# Substitutions in a nanobody directed at a TonB C-terminal domain-containing protein

The target was a TonB C-terminal domain-containing protein from Myxococcota.

Target sequence: MPSPKIALALGVLLSALASADASRAAAQEDGGFDRSAASSALSSVDLAKCKNPKAARGEGHVLVRFAPSGSASEAVVDKGPMVGTPVAKCIAGQYKKAKVPAFKGQPVQVGKTFHFD

Starting nanobody, numbered sequentially like the target: EVQLVESGGGLVQPGGSLRLSCAASDYTSDYYMMGWYRQAPGKGREFVAAIFSGGFTLYADSVKGRFTISRDNSKNTVYLQMNSLRAEDTAVYYCAAELEKSPNTYYWGQGTQVTVSS

In silico complex, binder last:
Amino acid sequence: MPSPKIALALGVLLSALASADASRAAAQEDGGFDRSAASSALSSVDLAKCKNPKAARGEGHVLVRFAPSGSASEAVVDKGPMVGTPVAKCIAGQYKKAKVPAFKGQPVQVGKTFHFD
Amino acid sequence: EVQLVESGGGLVQPGGSLRLSCAASDYTSDYYMMGWYRQAPGKGREFVAAIFSGGFTLYADSVKGRFTISRDNSKNTVYLQMNSLRAEDTAVYYCAAELEKSPNTYYWGQGTQVTVSS
């Protein structure tokens, strides 16, 4: 036979879930930024137009800033042999074409490792 | 043309702070970006922080939360406040600038040494 204590425990559980949801919502200060969409968008960036026989090549890393609109507002190649060269500006320019779903809050910075042939 | 003059480097203990300054000589140009790069001995050059013409900033992950870049538009001067310094921050720090109308060109300062050592 279910006891009144079981019914009371279910009520407490529902309150705990509501509290956990509120705490989780408060902890998500980036306004629902979709990291999977960002990863997919950055993986789809095509660097072919930056190819140049005189350009440095190899593994690099890029920092991309997404504005709340979902557009990539700024990008910088921060590591690798391309750092501080004209080809790095070309590469960063391609990453600025990435888009994600709009989100609320502050801009979000993400990184991506890439290989440049 | 554009000359960039860095200052504020030096020797500091771990956990200490330094403030770097970079003044650009050409007041007639519109700057797309002013920022800082660094190069430690035996390592490649890496990006540290930048401020863009729209006021937006970017930081390398290794310095985010410890370093703050700021700009005084009236003086064409950018600052890098470096807090909670670590040994791995030891490097020559170079100021860099990119003009709005000079595509694919970086202007570089001579560099200022930052040494973090006990």

All structures and changes in binding described here were computed, not measured.

## Trial 1: L58→G/S102→A/Y106→F

The starting nanobody served as the first working design. Its L58, in CDR2, lay against target R65, E74, A75, V76 and Q109. In CDR3, S102 had no lasting contact, while Y106 rested on target G84, T85 and K89.

With these substitutions, the working design was predicted to remain by far the better binder. The pose shifted, G58 lost its hold on the target, A102 grazed K89, and F106 kept only K89. Removing the leucine side chain plausibly left a cavity, although the three effects could not be separated.

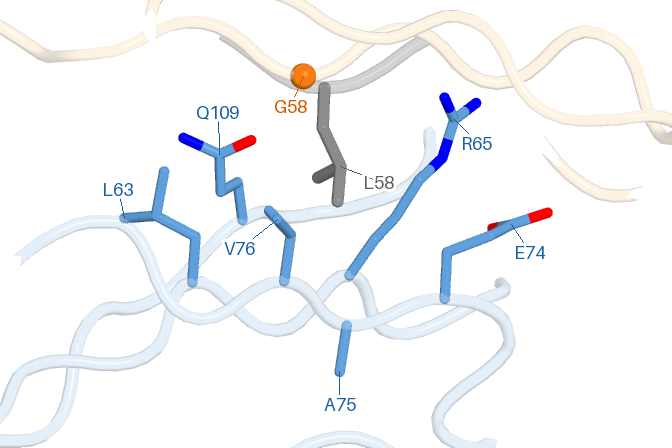
L58→G near target L63, R65, E74, A75, V76 and Q109, with the old side chain gray, the new one orange and target residues blue. Dashes in these pictures mark polar contacts in a single prediction; some don't hold up in repeat predictions, and the text doesn't count them.

## Trial 2: N104→D

N104, in CDR3, only brushed target P86 and K89. With aspartate included, the binder was predicted to track the working design closely, and the substitution was not kept. D104 grazed K89, and the backbone of neighboring P103 gained a hydrogen bond to that lysine. The new negative charge was probably too peripheral to matter.

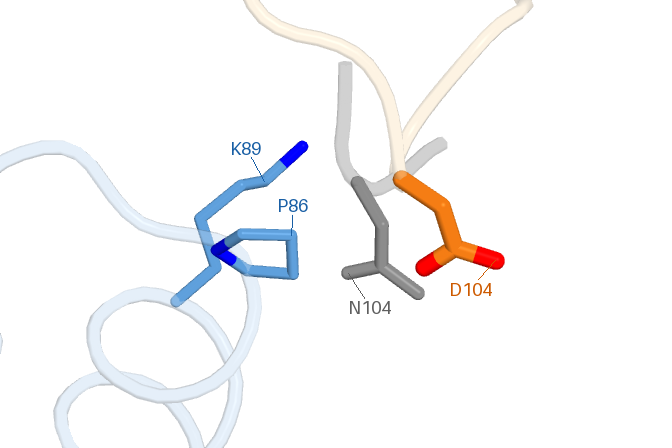
N104→D beside target P86 and K89.

## Trial 3: Y106→D

The binder's Y106 covered target G84, T85 and K89. The aspartate variant was predicted to bind much like the working design, which was retained. D106 gave up G84 and T85 but formed a salt bridge with K89, so the charge pair may have roughly repaid the lost packing.

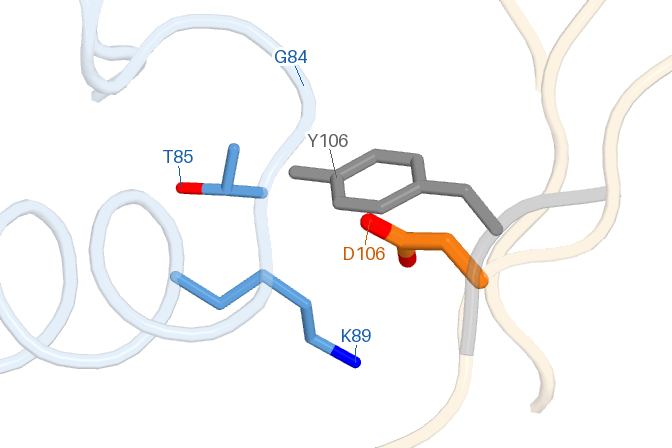
Y106→D with target G84, T85 and K89.

## Trial 4: T57→I

T57, in CDR2, made only glancing contact with target R65. The predicted effect of isoleucine on binding was an improvement, and this variant became the working design. I57 touched R65 just as lightly, so the contacts did not explain the gain.

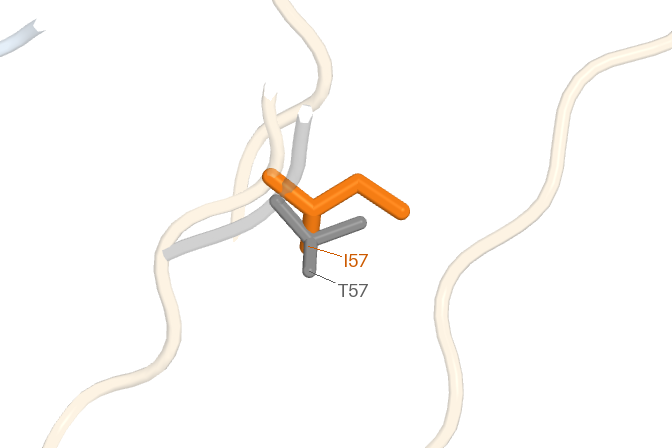
T57→I, with no target residue close enough to be drawn.

## Trial 5: F56→W

In the working design, F56 of CDR2 lay against target R65 and E74. Tryptophan was predicted to leave the working design much the stronger binder. W56 contacted S73 and E74 but not R65. The binder's Y32 also lost its hydrogen bond to E74, and L58 lost contact with target A75, suggesting that the larger ring disturbed its neighbors.

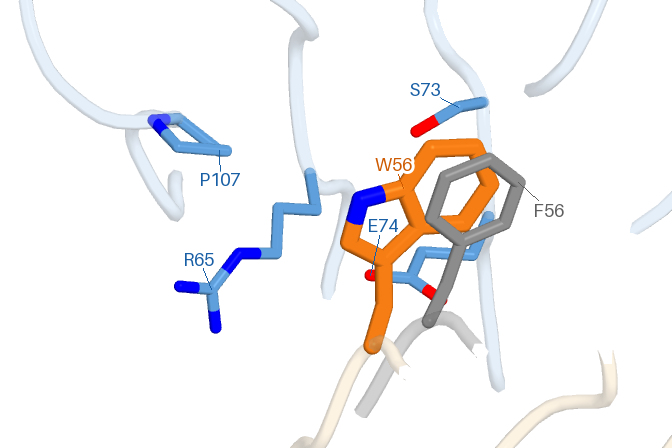
F56→W among target R65, S73, E74 and P107.

## Trial 6: Y32→F/F52→L/P103→L

Y32, in CDR1, hydrogen-bonded to target E74 and K96. F52, in CDR2, rested against E74, and P103, in CDR3, grazed target K89.

Carrying all three substitutions, the binder was predicted to fall far short of the working design. It could not be placed reliably on the target. Losing a hydroxyl, an aromatic ring or the rigidity of proline could each have contributed.

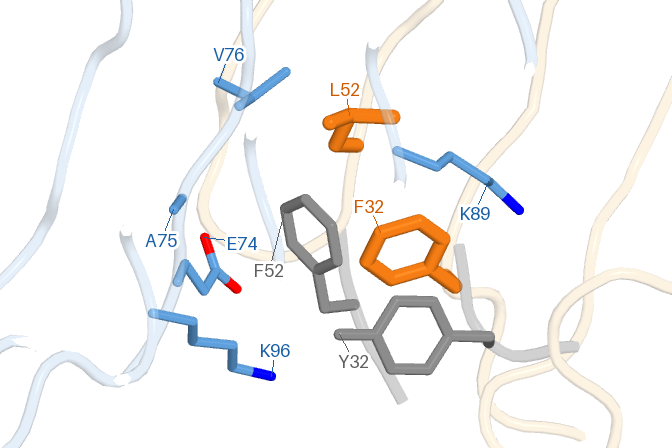
Y32→F and F52→L near target E74, A75, V76, K89 and K96.

## Trial 7: F56→I/L58→Y/Y106→H

The binder's F56 and L58 shared target R65 and E74, with L58 also reaching A75, V76 and Q109. Y106 now lay on target G84 and T85.

This variant was predicted to bind far more loosely than the working design. No dependable binding arrangement emerged. Tyrosine may have been too bulky for the space leucine occupied, but the trial did not isolate that effect.

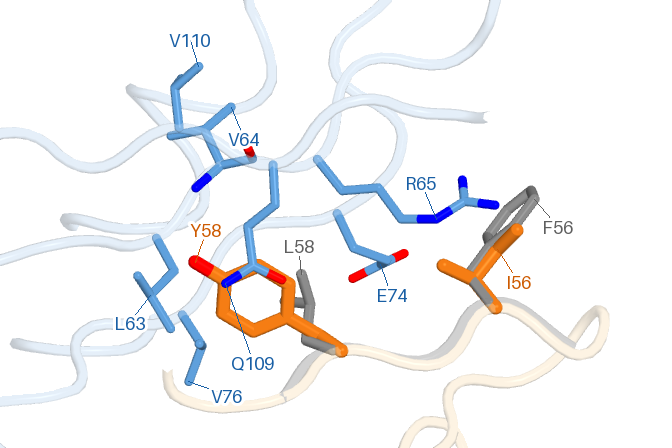
L58→Y and F56→I, laid onto the earlier design's pose, with target L63, V64, R65, E74, V76, Q109 and V110.

## Trial 8: Y32→W/F56→T/Y106→T

Three aromatic binder residues were replaced: Y32, which bonded to target E74 and K96; F56, which met R65 and E74; and Y106, which covered G84 and T85.

The predicted effect on binding was a large reduction. In a shifted pose, W32 met K89, T56 hydrogen-bonded to E74 and touched V76, and T106 had no stable partner. Framework residues Y37 and R45 lost target V83. The new contacts apparently could not make up for the displaced ones.

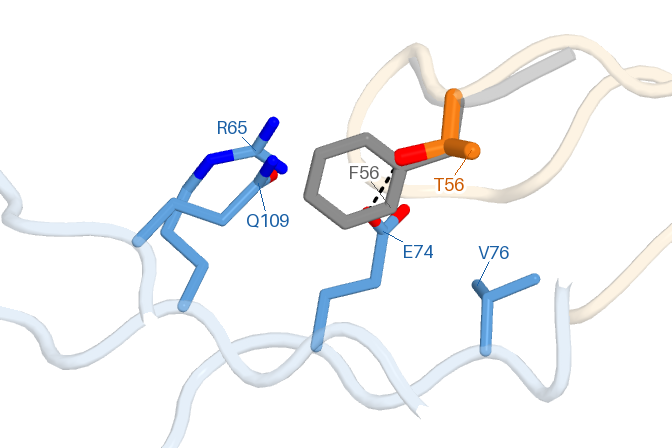
F56→T with target R65, E74, V76 and Q109, the old binder laid onto the new pose.

## Trial 9: F56→M/E98→T/Y106→R

E98, in CDR3, formed a salt bridge with target K89. The binder's F56 contacted R65 and E74, and Y106 contacted G84 and T85.

Against this variant, the working design was predicted to be much the better binder. The modelled complex was too uncertain to assign contacts. Removing an acid and adding arginine near K89 may have been electrostatically unfavorable, though M56 could also have contributed.

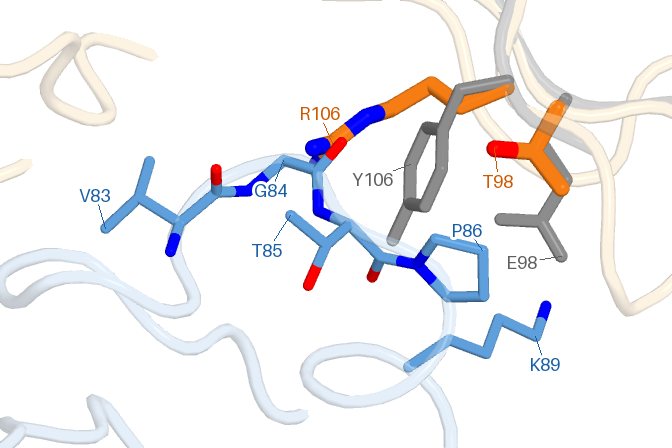
Y106→R and E98→T, laid onto the earlier design's pose, with target V83, G84, T85, P86 and K89.

## Trial 10: Y32→E

The binder's Y32 made hydrogen bonds to target E74 and K96. With glutamate in its place, predicted binding stayed close to that of the working design, which was retained. E32 lost both bonds and brought a like charge near E74. The contacts did not explain this tolerance, but it suggested that the bonds were dispensable.

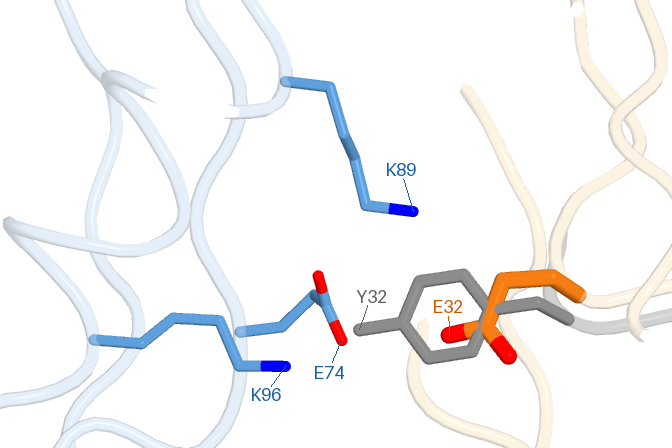
Y32→E near target E74, K89 and K96.

## Trial 11: Y59→V

Y59, in CDR2, hydrogen-bonded through its backbone to target Q109. The valine variant was predicted to bind about as well as the working design and was not adopted. V59 preserved the bond, presumably because a main-chain interaction did not require the aromatic ring.

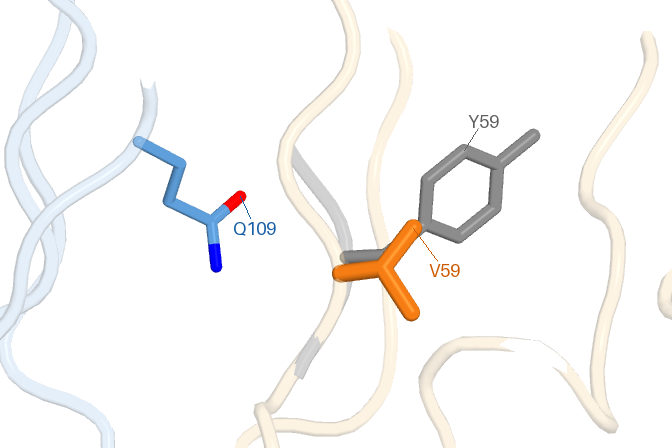
Y59→V beside target Q109.

## Trial 12: E98→Y

The binder's E98 lay against target K89 and paired with its charge. The computed effect of tyrosine was a large reduction in binding. Y98 contacted P86 and K89 without a salt bridge, and the pose shifted. The binder's Y32 lost both hydrogen bonds, while Y37 moved from target V83 to G84. In this background, the ring seemed to fit only by displacing other contacts.

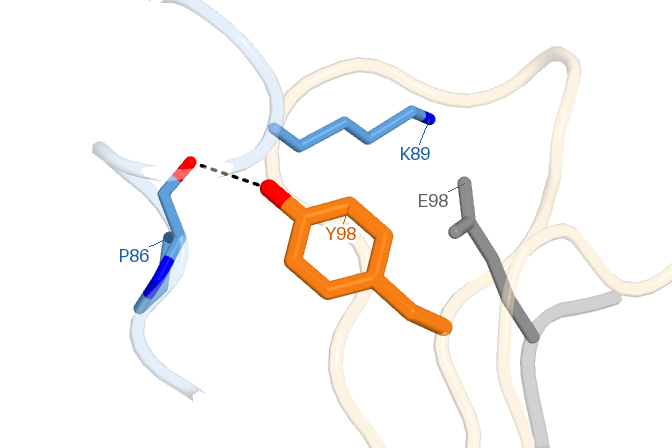
E98→Y with target P86 and K89.

## Trial 13: F52→Y

The ring of the binder's F52 rested on target E74. Tyrosine was predicted to leave the working design far ahead as a binder. The variant had no reliable position on the target. Since only a hydroxyl had been added, the site probably lacked room or a suitable partner for it.

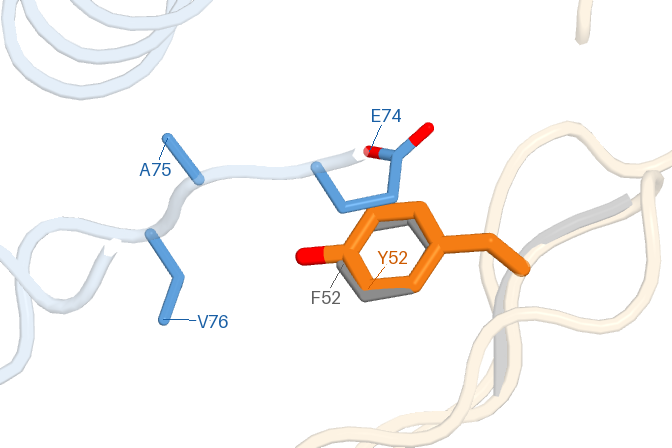
F52→Y, laid onto the earlier design's pose, with target E74, A75 and V76.

## Trial 14: L58→I

The binder's L58 touched target R65, E74, A75, V76 and Q109. With isoleucine, the binder was expected to keep pace with the working design, and leucine was retained. I58 exchanged Q109 for L63 and kept the other contacts. An equally large hydrophobic side chain apparently filled the site about as well.

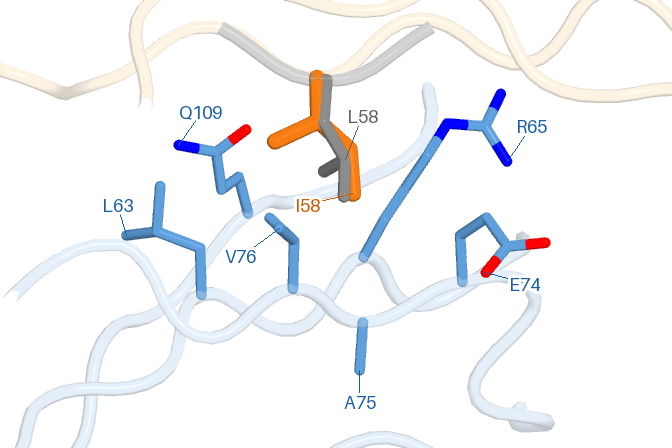
L58→I among target L63, R65, E74, A75, V76 and Q109.

## Trial 15: L58→V

Valine next replaced the same leucine, which spanned target R65, E74 to V76, and Q109. The variant was predicted to bind far more weakly than the working design. V58 reached only L63 and V76, and framework residue F47 lost its contact with L63. One carbon smaller than isoleucine, valine was probably too short to bridge these target strands.

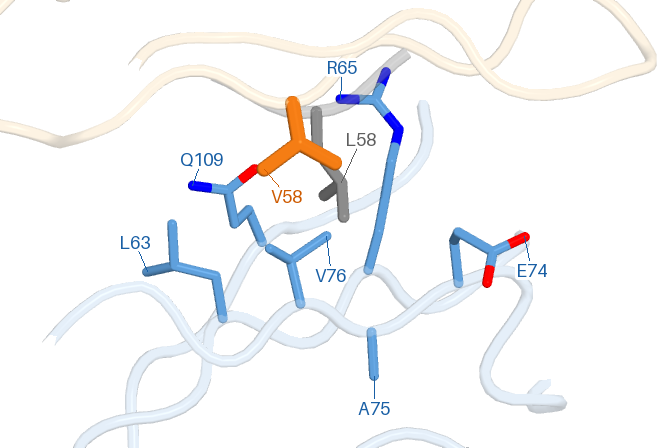
L58→V among target L63, R65, E74, A75, V76 and Q109.

## Trial 16: F52→L

The binder's F52, lying against target E74, was changed to leucine alone. The predicted effect was a large loss of binding. The nanobody adopted a different pose, with L52 against V76. Together with the tyrosine result, this suggested a need for a flat ring with no added hydroxyl, which hydrophobicity alone could not meet.

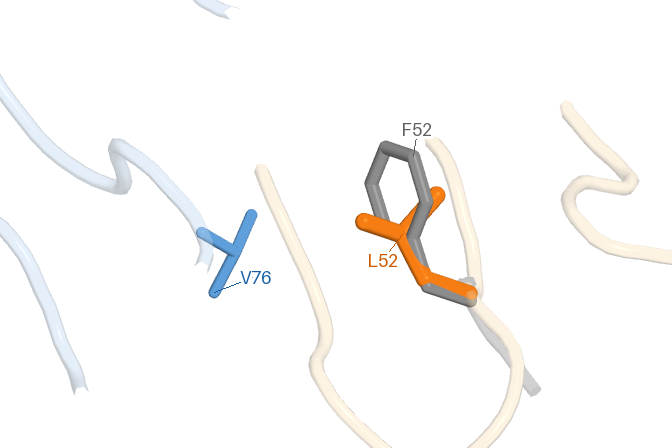
F52→L with target V76, the old binder laid onto the new pose.

## Trial 17: F56→Q

The binder's F56 sat against target R65 and E74. With glutamine, the variant was predicted to outperform the working design, and it took over that role, carrying I57 and Q56. Q56 kept both contacts. A slender polar side chain may have suited these charged neighbors better than phenylalanine or tryptophan, although no new hydrogen bond appeared.

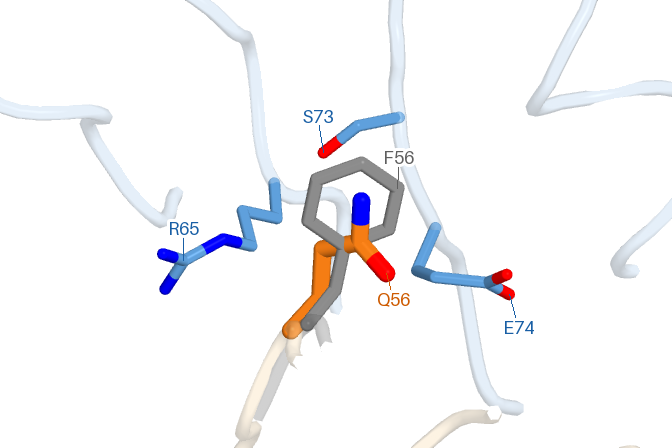
F56→Q beside target R65, S73 and E74.

## Trial 18: Y32→W

Tryptophan alone replaced the binder's Y32, the hydrogen-bond partner of target E74 and K96. The binder was predicted to underperform the working design by a wide margin. The pose shifted, W32 settled against target G70, S71 and K99, and the binder's Y106 lost G84. Because glutamate had been tolerated here, bulk was a likelier cause than the missing bonds.

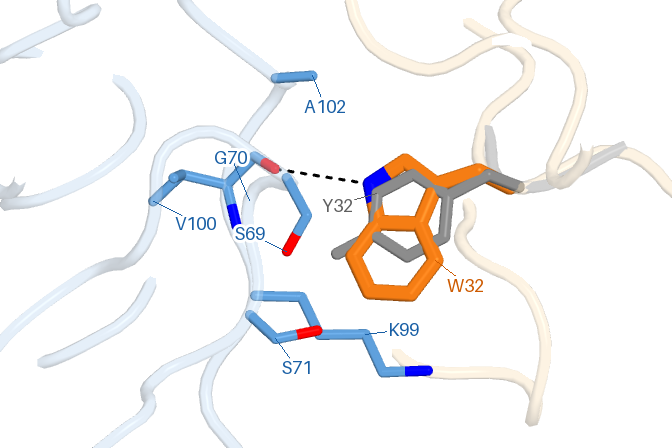
W32 replacing tyrosine near target S69, G70, S71, K99, V100 and A102, the old binder laid onto the new pose.

## Trial 19: L58→M/E98→Y/N104→G

The binder's L58 contacted target R65, E74, A75, V76 and Q109. E98 formed its salt bridge with K89, and N104 brushed P86.

This variant was predicted to bind more tightly than the working design and replaced it. M58 kept all of leucine's contacts and added L63 and V64. Y98 lay against K89, and G104 still grazed P86. Elsewhere, the binder's D61 gained a hydrogen bond to Q109, while Q56 lost E74.

Methionine's flexible reach may have filled the site more fully, but no single substitution could be credited. Y98 had been strongly unfavorable alone, so its effect seemed to depend on context, perhaps on M58, G104 or the Q56 acquired since.

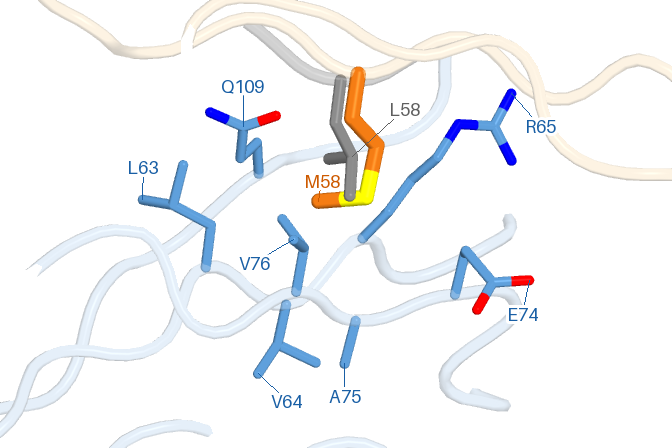
L58→M among target L63, V64, R65, E74, A75, V76 and Q109.

## The final design

The best design overall carried F56→Q/T57→I/L58→M/E98→Y/N104→G. It was predicted to bind far better than the starting nanobody, with a confidently modelled interface.

Final sequence: EVQLVESGGGLVQPGGSLRLSCAASDYTSDYYMMGWYRQAPGKGREFVAAIFSGGQIMYADSVKGRFTISRDNSKNTVYLQMNSLRAEDTAVYYCAAYLEKSPGTYYWGQGTQVTVSS

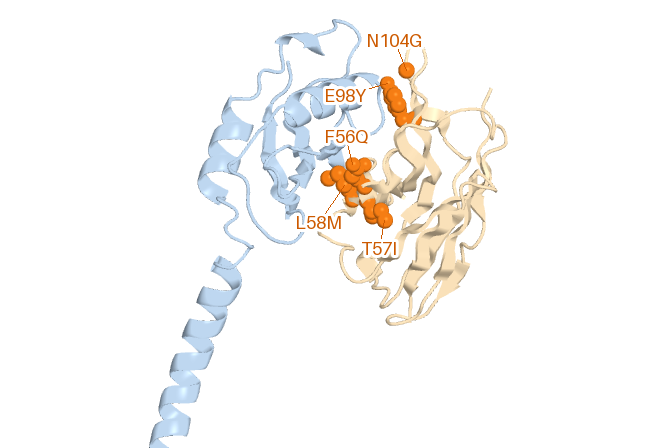
The final complex, with the target pale blue, the binder pale orange and side chains that differ from the start shown as orange spheres.

## What the predictions favored

The predictions favored close coverage of the target strands bearing L63 to R65 and E74 to D78. Binder position 58 needed a hydrophobic side chain with enough reach: leucine or isoleucine served, as did methionine in the final combination, whereas valine fell short. Against target E74, position 52 favored phenylalanine over both leucine and tyrosine. Beside target R65, position 56 favored glutamine and disfavored tryptophan. Isoleucine was preferred to threonine at 57, for no evident structural reason.

The framework supplied further contacts that were never substituted. F47 lay on target L63, V76 and D78 and made a backbone hydrogen bond with D78, while Y37 and R45 met V83, and W108 met G84.

Other positions were more permissive. Binder position 59 reached target Q109 through its backbone and accepted valine, position 32 accepted glutamate, and position 106 accepted aspartate. Opposite target K89, position 98 accommodated glutamate, but tyrosine only alongside other substitutions. The clearest changes to avoid were shortening the side chain at 58, replacing F52, and placing tryptophan at 32 or 56.